# Substitutions in a minibinder against a DUF1905 domain-containing protein

The target was a DUF1905 domain-containing protein from Sphingomonadaceae.

Target sequence: MIAFASLLWTWRSEATGSWYFVTVPEEQSGEIKAHAFGSPRGFRSVRVEATIRDVTWRTSVFPQKDGGYLLPVKADVRRRAGLAEGDELTVTLELL

Starting binder sequence: SIEELLQALRDFERLLRALYREAERKRRSGELTDDEHEDKFTEYVIALKDFTERVEREIRKMQ

Predicted structure:
């Protein structure tokens, strides 16, 4: 189990619209990398069960070239948990 | 040059749209699960974000 606090931020593009992410801090990203290194999977993403404000869902965290991982937070989760851009969130991840 | 960088960004966006259309087709045919499709599309969006930010940084250096 990995737990951390981080901000909900957005990236916008006319081609893709708005996307919402939480950045996994460096220490917790290292734990995810260690888990991914031992995995037989060919995918760079890591499957997780994420929890924010008692909303739990399955998704993936994705590596960035500059290091670290991103957690996308889809619209139904944002609606159910009452999330807005700029909120500081406590996130729990279970690596699957 | 700035023109070459902007053209590269437009070409990359066009490539991502084509990959998105292919991934949609594969989901409908059953070649991808809904989860695999969502992950693939998310991967493409993150790649576009990274490339866009890199291009913007290079253009700022030229100005």
């Amino acid at each position: 189990m990995i737990a951390f606090a981080s901000l909900l931020w957005t990236w916008r593009s006319e081609a893709t619209g708005s996307w919402y992410f939480v950045t996994v801090p460096e220490e917790q990203s290292g734990e995810i990398k260690a888990h991914a290194f031992g995995s037989p999977r060919g995918f760079r993403s890591v499957r997780v069960e994420a929890t924010i404000r008692d909303v739990t869902w399955r998704t993936s965290v994705f590596p960035q070239k500059d290091g670290g991982y991103l957690l996308p937070v889809k619209a139904d989760v944002r609606r159910r948990a009452g999330l807005a851009e700029g909120d500081e969130l406590t996130v729990t991840l279970e690596l699957l | 040059s700035i023109e070459e960088l902007l053209q590269a960004l437009r070409d990359f966006e066009r490539l991502l749209r084509a990959l998105y259309r292919e991934a949609e087709r594969k989901r409908r045919s059953g070649e991808l699960t809904d989860d695999e499709h969502e992950d693939k599309f998310t991967e493409y969006v993150i790649a576009l974000k990274d490339f866009t930010e890199r291009v913007e940084r290079e253009i700022r250096k030229m100005q």

All structures and binding effects described here are computed estimates that await experimental confirmation.

## Trial 1

In the starting binder, the first parent sequence, glutamate 38 was changed to asparagine and leucine 48 to methionine. The predicted effect was strongly negative. Glu38 had grazed target Lys74, and Leu48 had rested against target Trp11. The variant could not be placed reliably on the target, so its contacts offered no explanation.

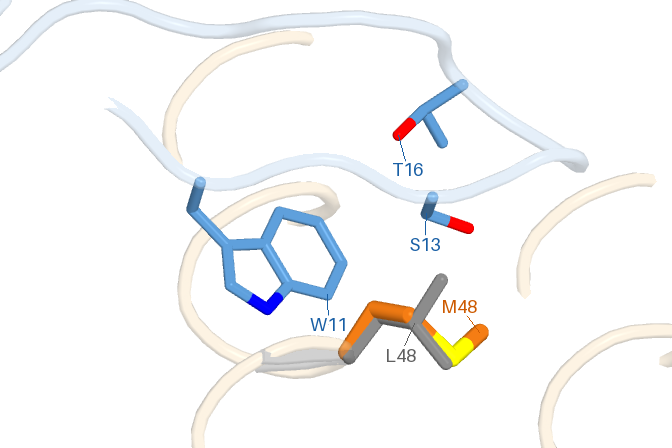
Leucine 48 to methionine, overlaid on the parent pose, with the old side chain gray, the new one orange, and target Trp11, Ser13 and Thr16 blue. The close-ups each come from a single predicted structure, whose polar contacts are dashed; the discussion ignores those that don't recur across predictions.

## Trial 2

Changing valine 45 to tyrosine and lysine 49 to isoleucine sharply decreased predicted affinity. Val45 had sat among target Trp11, Thr16 and Trp19, and Lys49 had lain against target Trp9 and Trp11. No dependable complex emerged. Tyrosine may have been too large, or branched isoleucine a poor replacement for a long, cationic side chain beside aromatic rings.

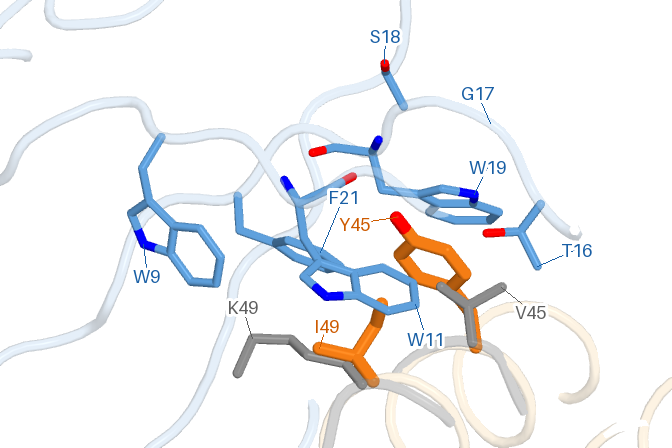
Valine 45 to tyrosine and lysine 49 to isoleucine, overlaid on the parent pose near target Trp9, Trp11 and Trp19.

## Trial 3

Threonine 42 to tyrosine, paired with lysine 49 to phenylalanine, was strongly disfavored by the calculation. Thr42 had fitted against target Trp19, Phe62 and Pro72, and Lys49 against target Trp9 and Trp11. The variant had no well-defined binding position, possibly because the added rings crowded an already aromatic surface.

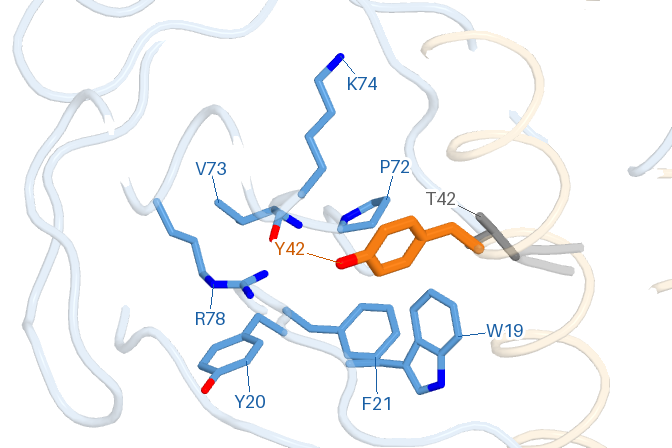
Threonine 42 to tyrosine, with target Trp19, Phe21 and Pro72.

## Trial 4

Glutamate 3 to proline and tyrosine 20 to leucine were together predicted to be beneficial, and the variant became the parent sequence. Both positions lay in the binder's first helix, without persistent target contact before or after. Binder Asp50 gained a hydrogen bond to the backbone of target Lys65, suggesting an indirect effect.

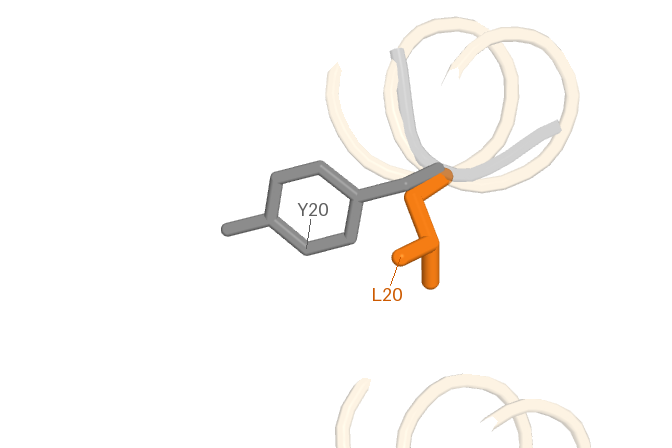
Tyrosine 20 to leucine, with no target residue near enough to be drawn.

## Trial 5

This trial combined phenylalanine 41 to asparagine, lysine 49 to glycine and arginine 54 to tyrosine. Predicted affinity fell steeply, and no reliable complex was obtained. Phe41 had contacted target Trp19, while Lys49 had met target Trp9 and Trp11 and hydrogen-bonded to Gln64. Lost packing, or a helix loosened by glycine, may have outweighed any relief of repulsion between binder Arg54 and target Lys65.

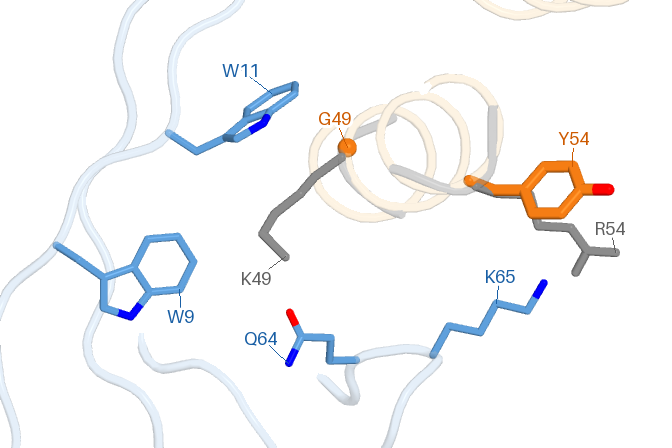
Lysine 49 to glycine and arginine 54 to tyrosine, overlaid on the parent pose near target Trp9, Trp11, Gln64 and Lys65.

## Trial 6

Aspartate 39 to leucine with valine 45 to tryptophan was predicted to be very harmful. Asp39 had formed a salt bridge with target Arg47, a hydrogen bond to Ser60 and a contact with Phe62. The variant's placement was uncertain, but a leucine side chain can make neither polar interaction, and tryptophan probably overfilled the space beside target Trp11 and Trp19.

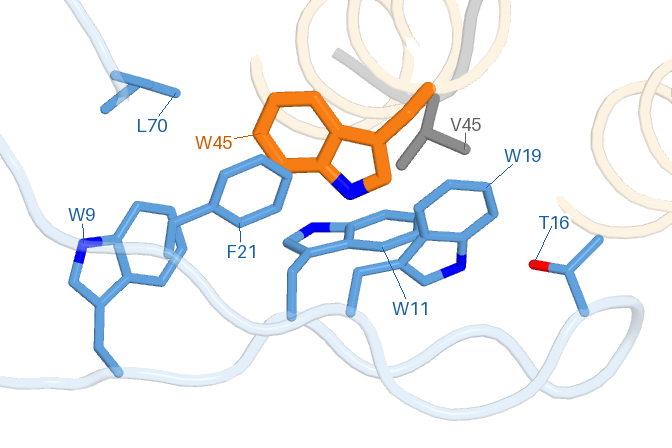
Valine 45 to tryptophan, with target Trp11, Thr16 and Trp19.

## Trial 7

When phenylalanine 41 was changed to valine and isoleucine 46 to leucine, predicted affinity increased, and both substitutions entered the parent sequence. Val41 still met target Trp19, and Leu46 kept target Phe21 and Phe62 but not Leu70. Binder Thr42 lost contact with target Trp19, and binder Asp50 lost its hydrogen bond to target Lys65. These losses did not explain the gain, although leucine generally suits a helix better than isoleucine.

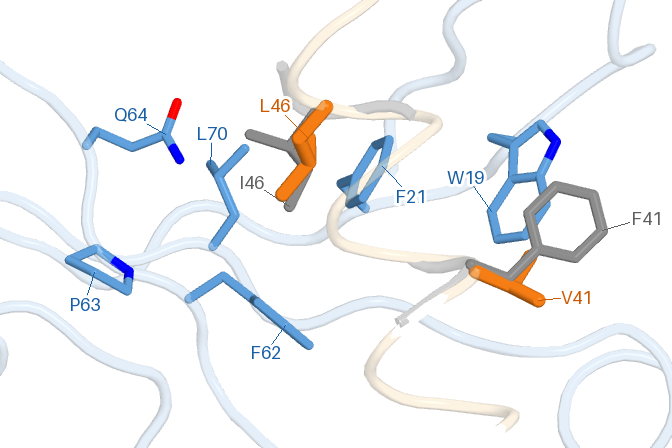
Isoleucine 46 to leucine and phenylalanine 41 to valine, with target Trp19, Phe21, Phe62 and Leu70.

## Trial 8

For glutamate 38 to arginine with lysine 49 to isoleucine, the predicted effect was large and negative. Glu38 had formed a salt bridge with target Lys74 in the parent sequence, so arginine plausibly turned attraction into repulsion. The lysine beside target Trp9 and Trp11 was also gone, and no convincing bound arrangement remained.

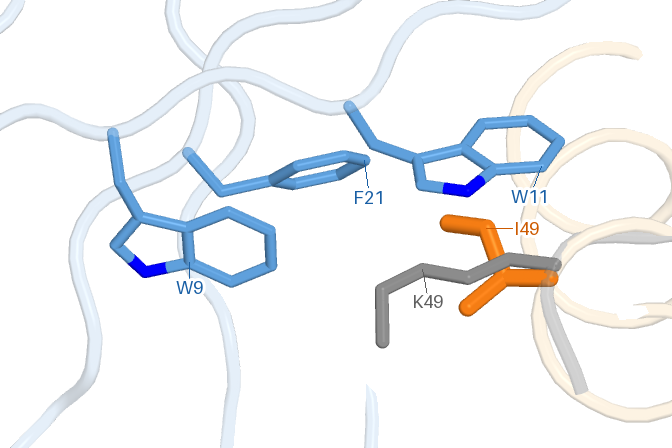
Lysine 49 to isoleucine, overlaid on the parent pose near target Trp9, Trp11 and Phe21.

## Trial 9

Aspartate 35 to glutamate and aspartate 39 to methionine were jointly disfavored by the calculation. Glu35 preserved the salt bridge to target Arg47. Met39 still touched target Phe62 but lost the polar links to Arg47 and Ser60. That loss was the likelier cause, and a new hydrogen bond from binder Glu38 to target Thr59 apparently did not offset it.

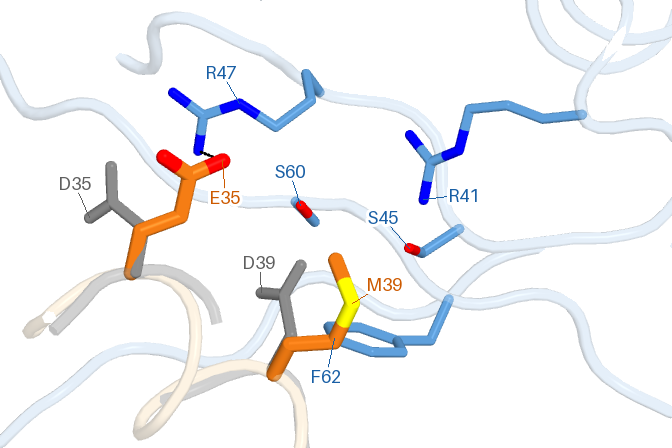
Aspartate 39 to methionine and aspartate 35 to glutamate, with target Arg47, Ser60 and Phe62.

## Trial 10

Changing aspartate 39 to asparagine and threonine 42 to valine was predicted to be roughly neutral, and the parent sequence was retained. Asn39 gave up the salt bridge to target Arg47 but kept Ser60 and Phe62 and added a hydrogen bond to Ser45. Val42 reached target Trp19 as well as Phe62 and Pro72. Hydrogen bonding may have sufficed at position 39, or the extra packing may have compensated for the missing charge.

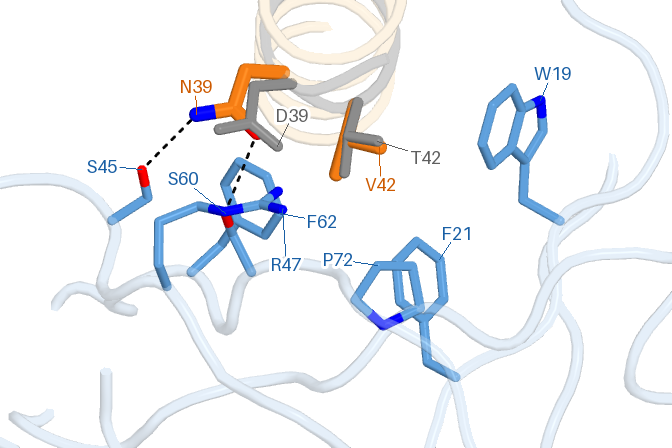
Aspartate 39 to asparagine and threonine 42 to valine, with target Trp19, Ser45, Arg47, Ser60 and Phe62.

## Trial 11

Together, aspartate 39 to leucine, glutamate 43 to aspartate and lysine 49 to arginine decreased predicted affinity. Asp43 stayed against target Phe62, while Arg49 kept target Trp9 and Trp11 and hydrogen-bonded to Gln64. Binder Leu20 and Glu38 gained contacts with target Thr16 and Thr59, respectively. Leu39 retained only target Phe62, again suggesting that its missing polar interactions were costly.

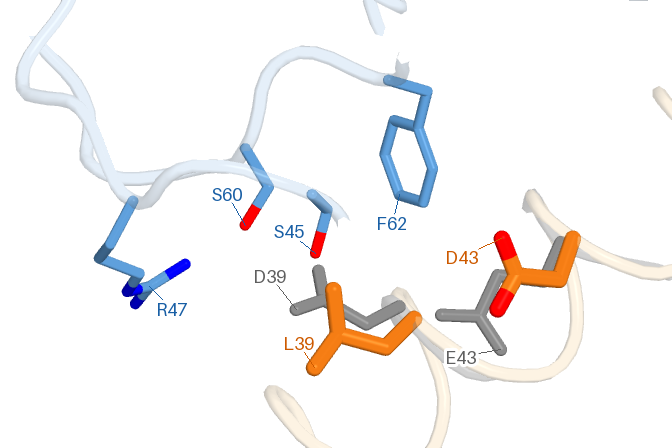
Aspartate 39 to leucine and glutamate 43 to aspartate, with target Arg47, Ser60 and Phe62.

## Trial 12

The substitutions were glutamate 38 to aspartate, aspartate 39 to asparagine and glutamate 43 to aspartate. They were predicted to be highly deleterious, leaving no trustworthy model of the complex. The original residues had engaged target Lys74, Arg47, Ser60 and Phe62. Each change was conservative, and the contacts did not explain so large a loss, though small disturbances may have accumulated.

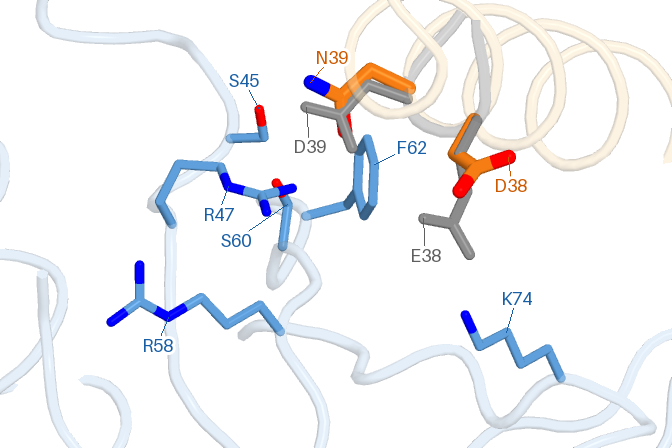
Aspartate 39 to asparagine and glutamate 38 to aspartate, overlaid on the parent pose near target Arg47, Ser60 and Lys74.

## Trial 13

Leucine 46 to tyrosine with leucine 48 to phenylalanine had a strongly negative predicted effect. Leu46 had nestled against target Phe21 and Phe62, and Leu48 against target Trp11. The variant could not be positioned with confidence, perhaps because larger, rigid rings fitted these surfaces less well than leucine.

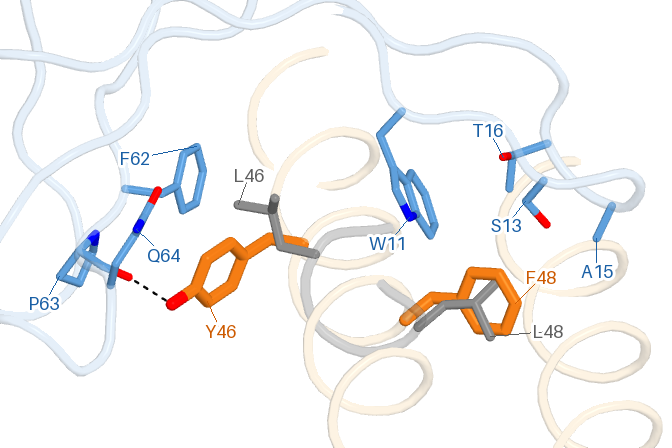
Leucine 46 to tyrosine and leucine 48 to phenylalanine, with target Trp11, Thr16 and Phe62.

## Trial 14

After aspartate 39 was changed to leucine and lysine 49 to aspartate, predicted affinity decreased greatly. No reliable binding mode was found. Leucine could not reproduce the polar bonds to target Arg47 and Ser60, and a short, anionic aspartate was probably ill suited to the electron-rich rings of target Trp9 and Trp11.

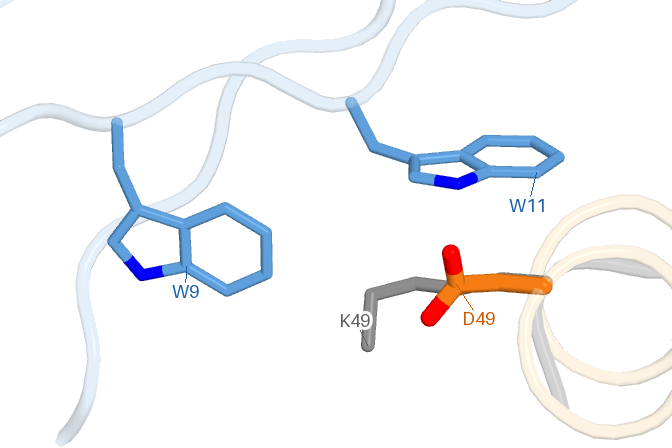
Lysine 49 to aspartate, overlaid on the parent pose near target Trp9 and Trp11.

## Trial 15

Glutamate 38 to asparagine with leucine 48 to alanine was heavily disfavored by the calculation. The binder shifted on the target. Asn38 lost the salt bridge to target Lys74 and found no lasting partner, while Ala48 still touched target Trp11. The missing charge, the smaller hydrophobic side chain or both could have been responsible.

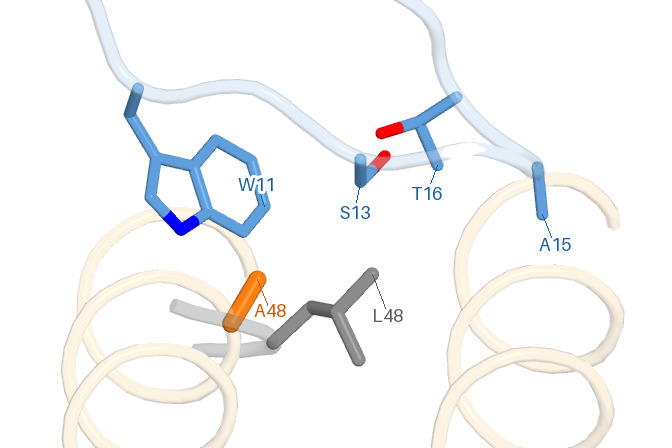
Leucine 48 to alanine, with target Trp11, Ser13, Ala15 and Thr16.

## Trial 16

Glutamine 7 to arginine, leucine 20 to phenylalanine and glutamate 43 to glycine were predicted to be harmless overall, but brought no clear gain and were not kept. Position 7 made no sustained target contact in either form. Phe20 packed against target Thr16, which Leu20 had only brushed, and binder Thr52 gained contact with target Trp11. These additions may have balanced Gly43's nearly complete loss of contact with target Phe62.

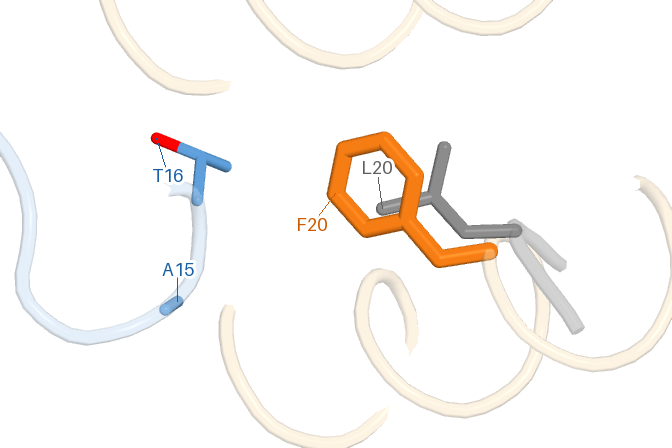
Leucine 20 to phenylalanine, with target Ala15 and Thr16.

## Trial 17

Changing glutamate 38 to glutamine and leucine 46 to arginine was predicted to be severely harmful, and the bound arrangement became uncertain. Glutamine lacked the charge that had paired with target Lys74. Arginine presumably paid a penalty for bringing a charge to the hydrophobic patch at target Phe21 and Phe62.

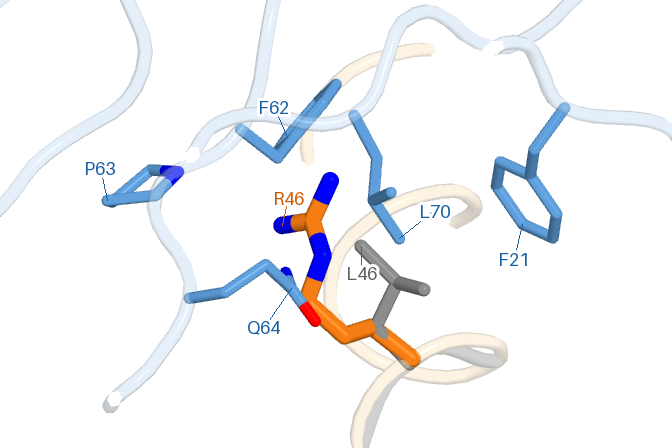
Leucine 46 to arginine, overlaid on the parent pose near target Phe21, Phe62 and Leu70.

## Trial 18

Leucine 16 to valine, glutamate 38 to aspartate and valine 41 to lysine were together predicted to be helpful and were carried into the parent sequence. Val16 came into light contact with target Thr16, Asp38 kept the salt bridge to target Lys74, and Lys41 maintained packing against target Trp19. Target Thr16 also gained binder Leu20 and Leu48 as partners while losing Val45. This repacking, or a cationic side chain beside tryptophan, may have helped, but no substitution was isolated.

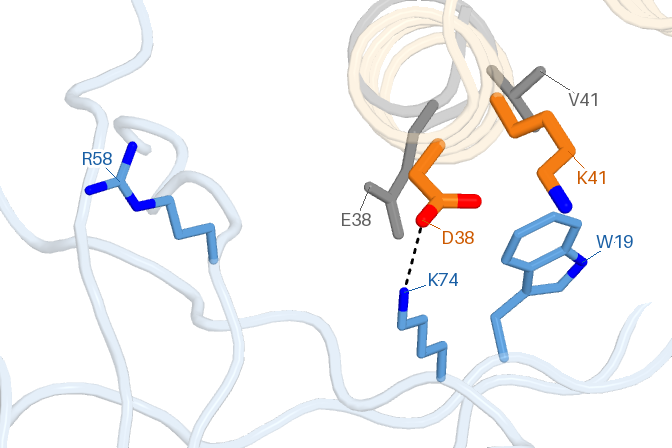
Glutamate 38 to aspartate and valine 41 to lysine, with target Trp19, Arg58 and Lys74.

## Trial 19

With leucine 46 changed to arginine, leucine 48 to phenylalanine and aspartate 50 to glycine, predicted affinity dropped sharply. The leucines had covered target Phe21, Phe62, Trp11 and Thr16, and Asp50 had formed a salt bridge with target Lys65. No dependable complex resulted. A buried charge, added bulk and the replacement of an ion pair by flexible glycine were all plausible causes.

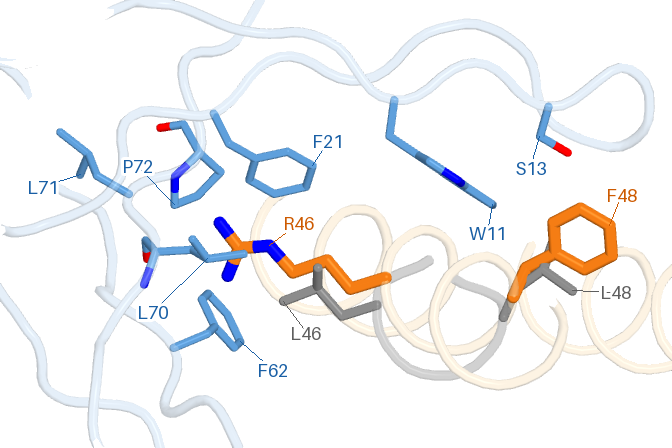
Leucine 46 to arginine and leucine 48 to phenylalanine, overlaid on the parent pose near target Trp11, Phe21 and Phe62.

## Final design and target preferences

The best design came from trial 18 and combined the substitutions of trials 4, 7 and 18. It ranked far above the starting binder in the calculation, and its interface was predicted with confidence.

Final binder sequence: SIPELLQALRDFERLVRALLREAERKRRSGELTDDEHDDKKTEYVLALKDFTERVEREIRKMQ

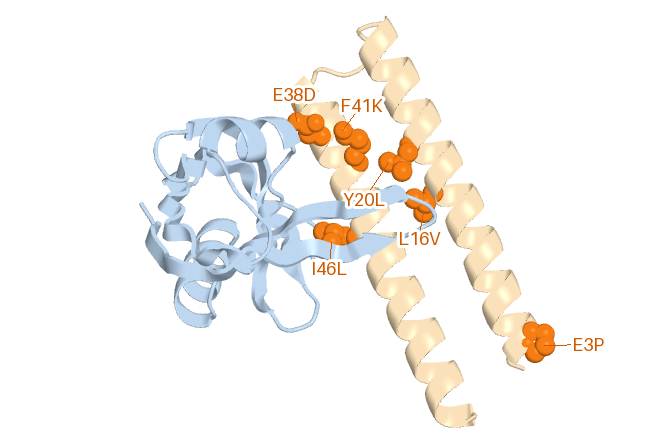
The final complex, with the target pale blue, the binder pale orange and side chains that differ from the start as orange spheres.

The binder's second helix carried most of the modelled interface, while Glu13, Arg17 and Leu20 of its first helix rested on target Ala15 and Thr16. Because every trial changed several residues, preferences at single positions remained inferences.

Against the target's aromatic strands, the predictions favored small or medium side chains on the binder: threonine or possibly valine at 42, valine at 45, and leucine at 46 and 48. They also favored keeping Lys49 beside target Trp9 and Trp11, whereas binder position 41 met target Trp19 as phenylalanine, valine or lysine. Around this core, the favored design paired acidic binder residues with basic target residues: 35 and 39 with Arg47, 38 with Lys74, and 50 with Lys65. Position 39 appeared to need at least a hydrogen bond to target Ser60.

The predictions argued against aromatic residues at binder positions 42, 45, 46 and 48, arginine at 46, and methionine or alanine at 48. They likewise disfavored variants with a hydrophobic residue at 39, no negative charge at 38, or no long cationic side chain at 49.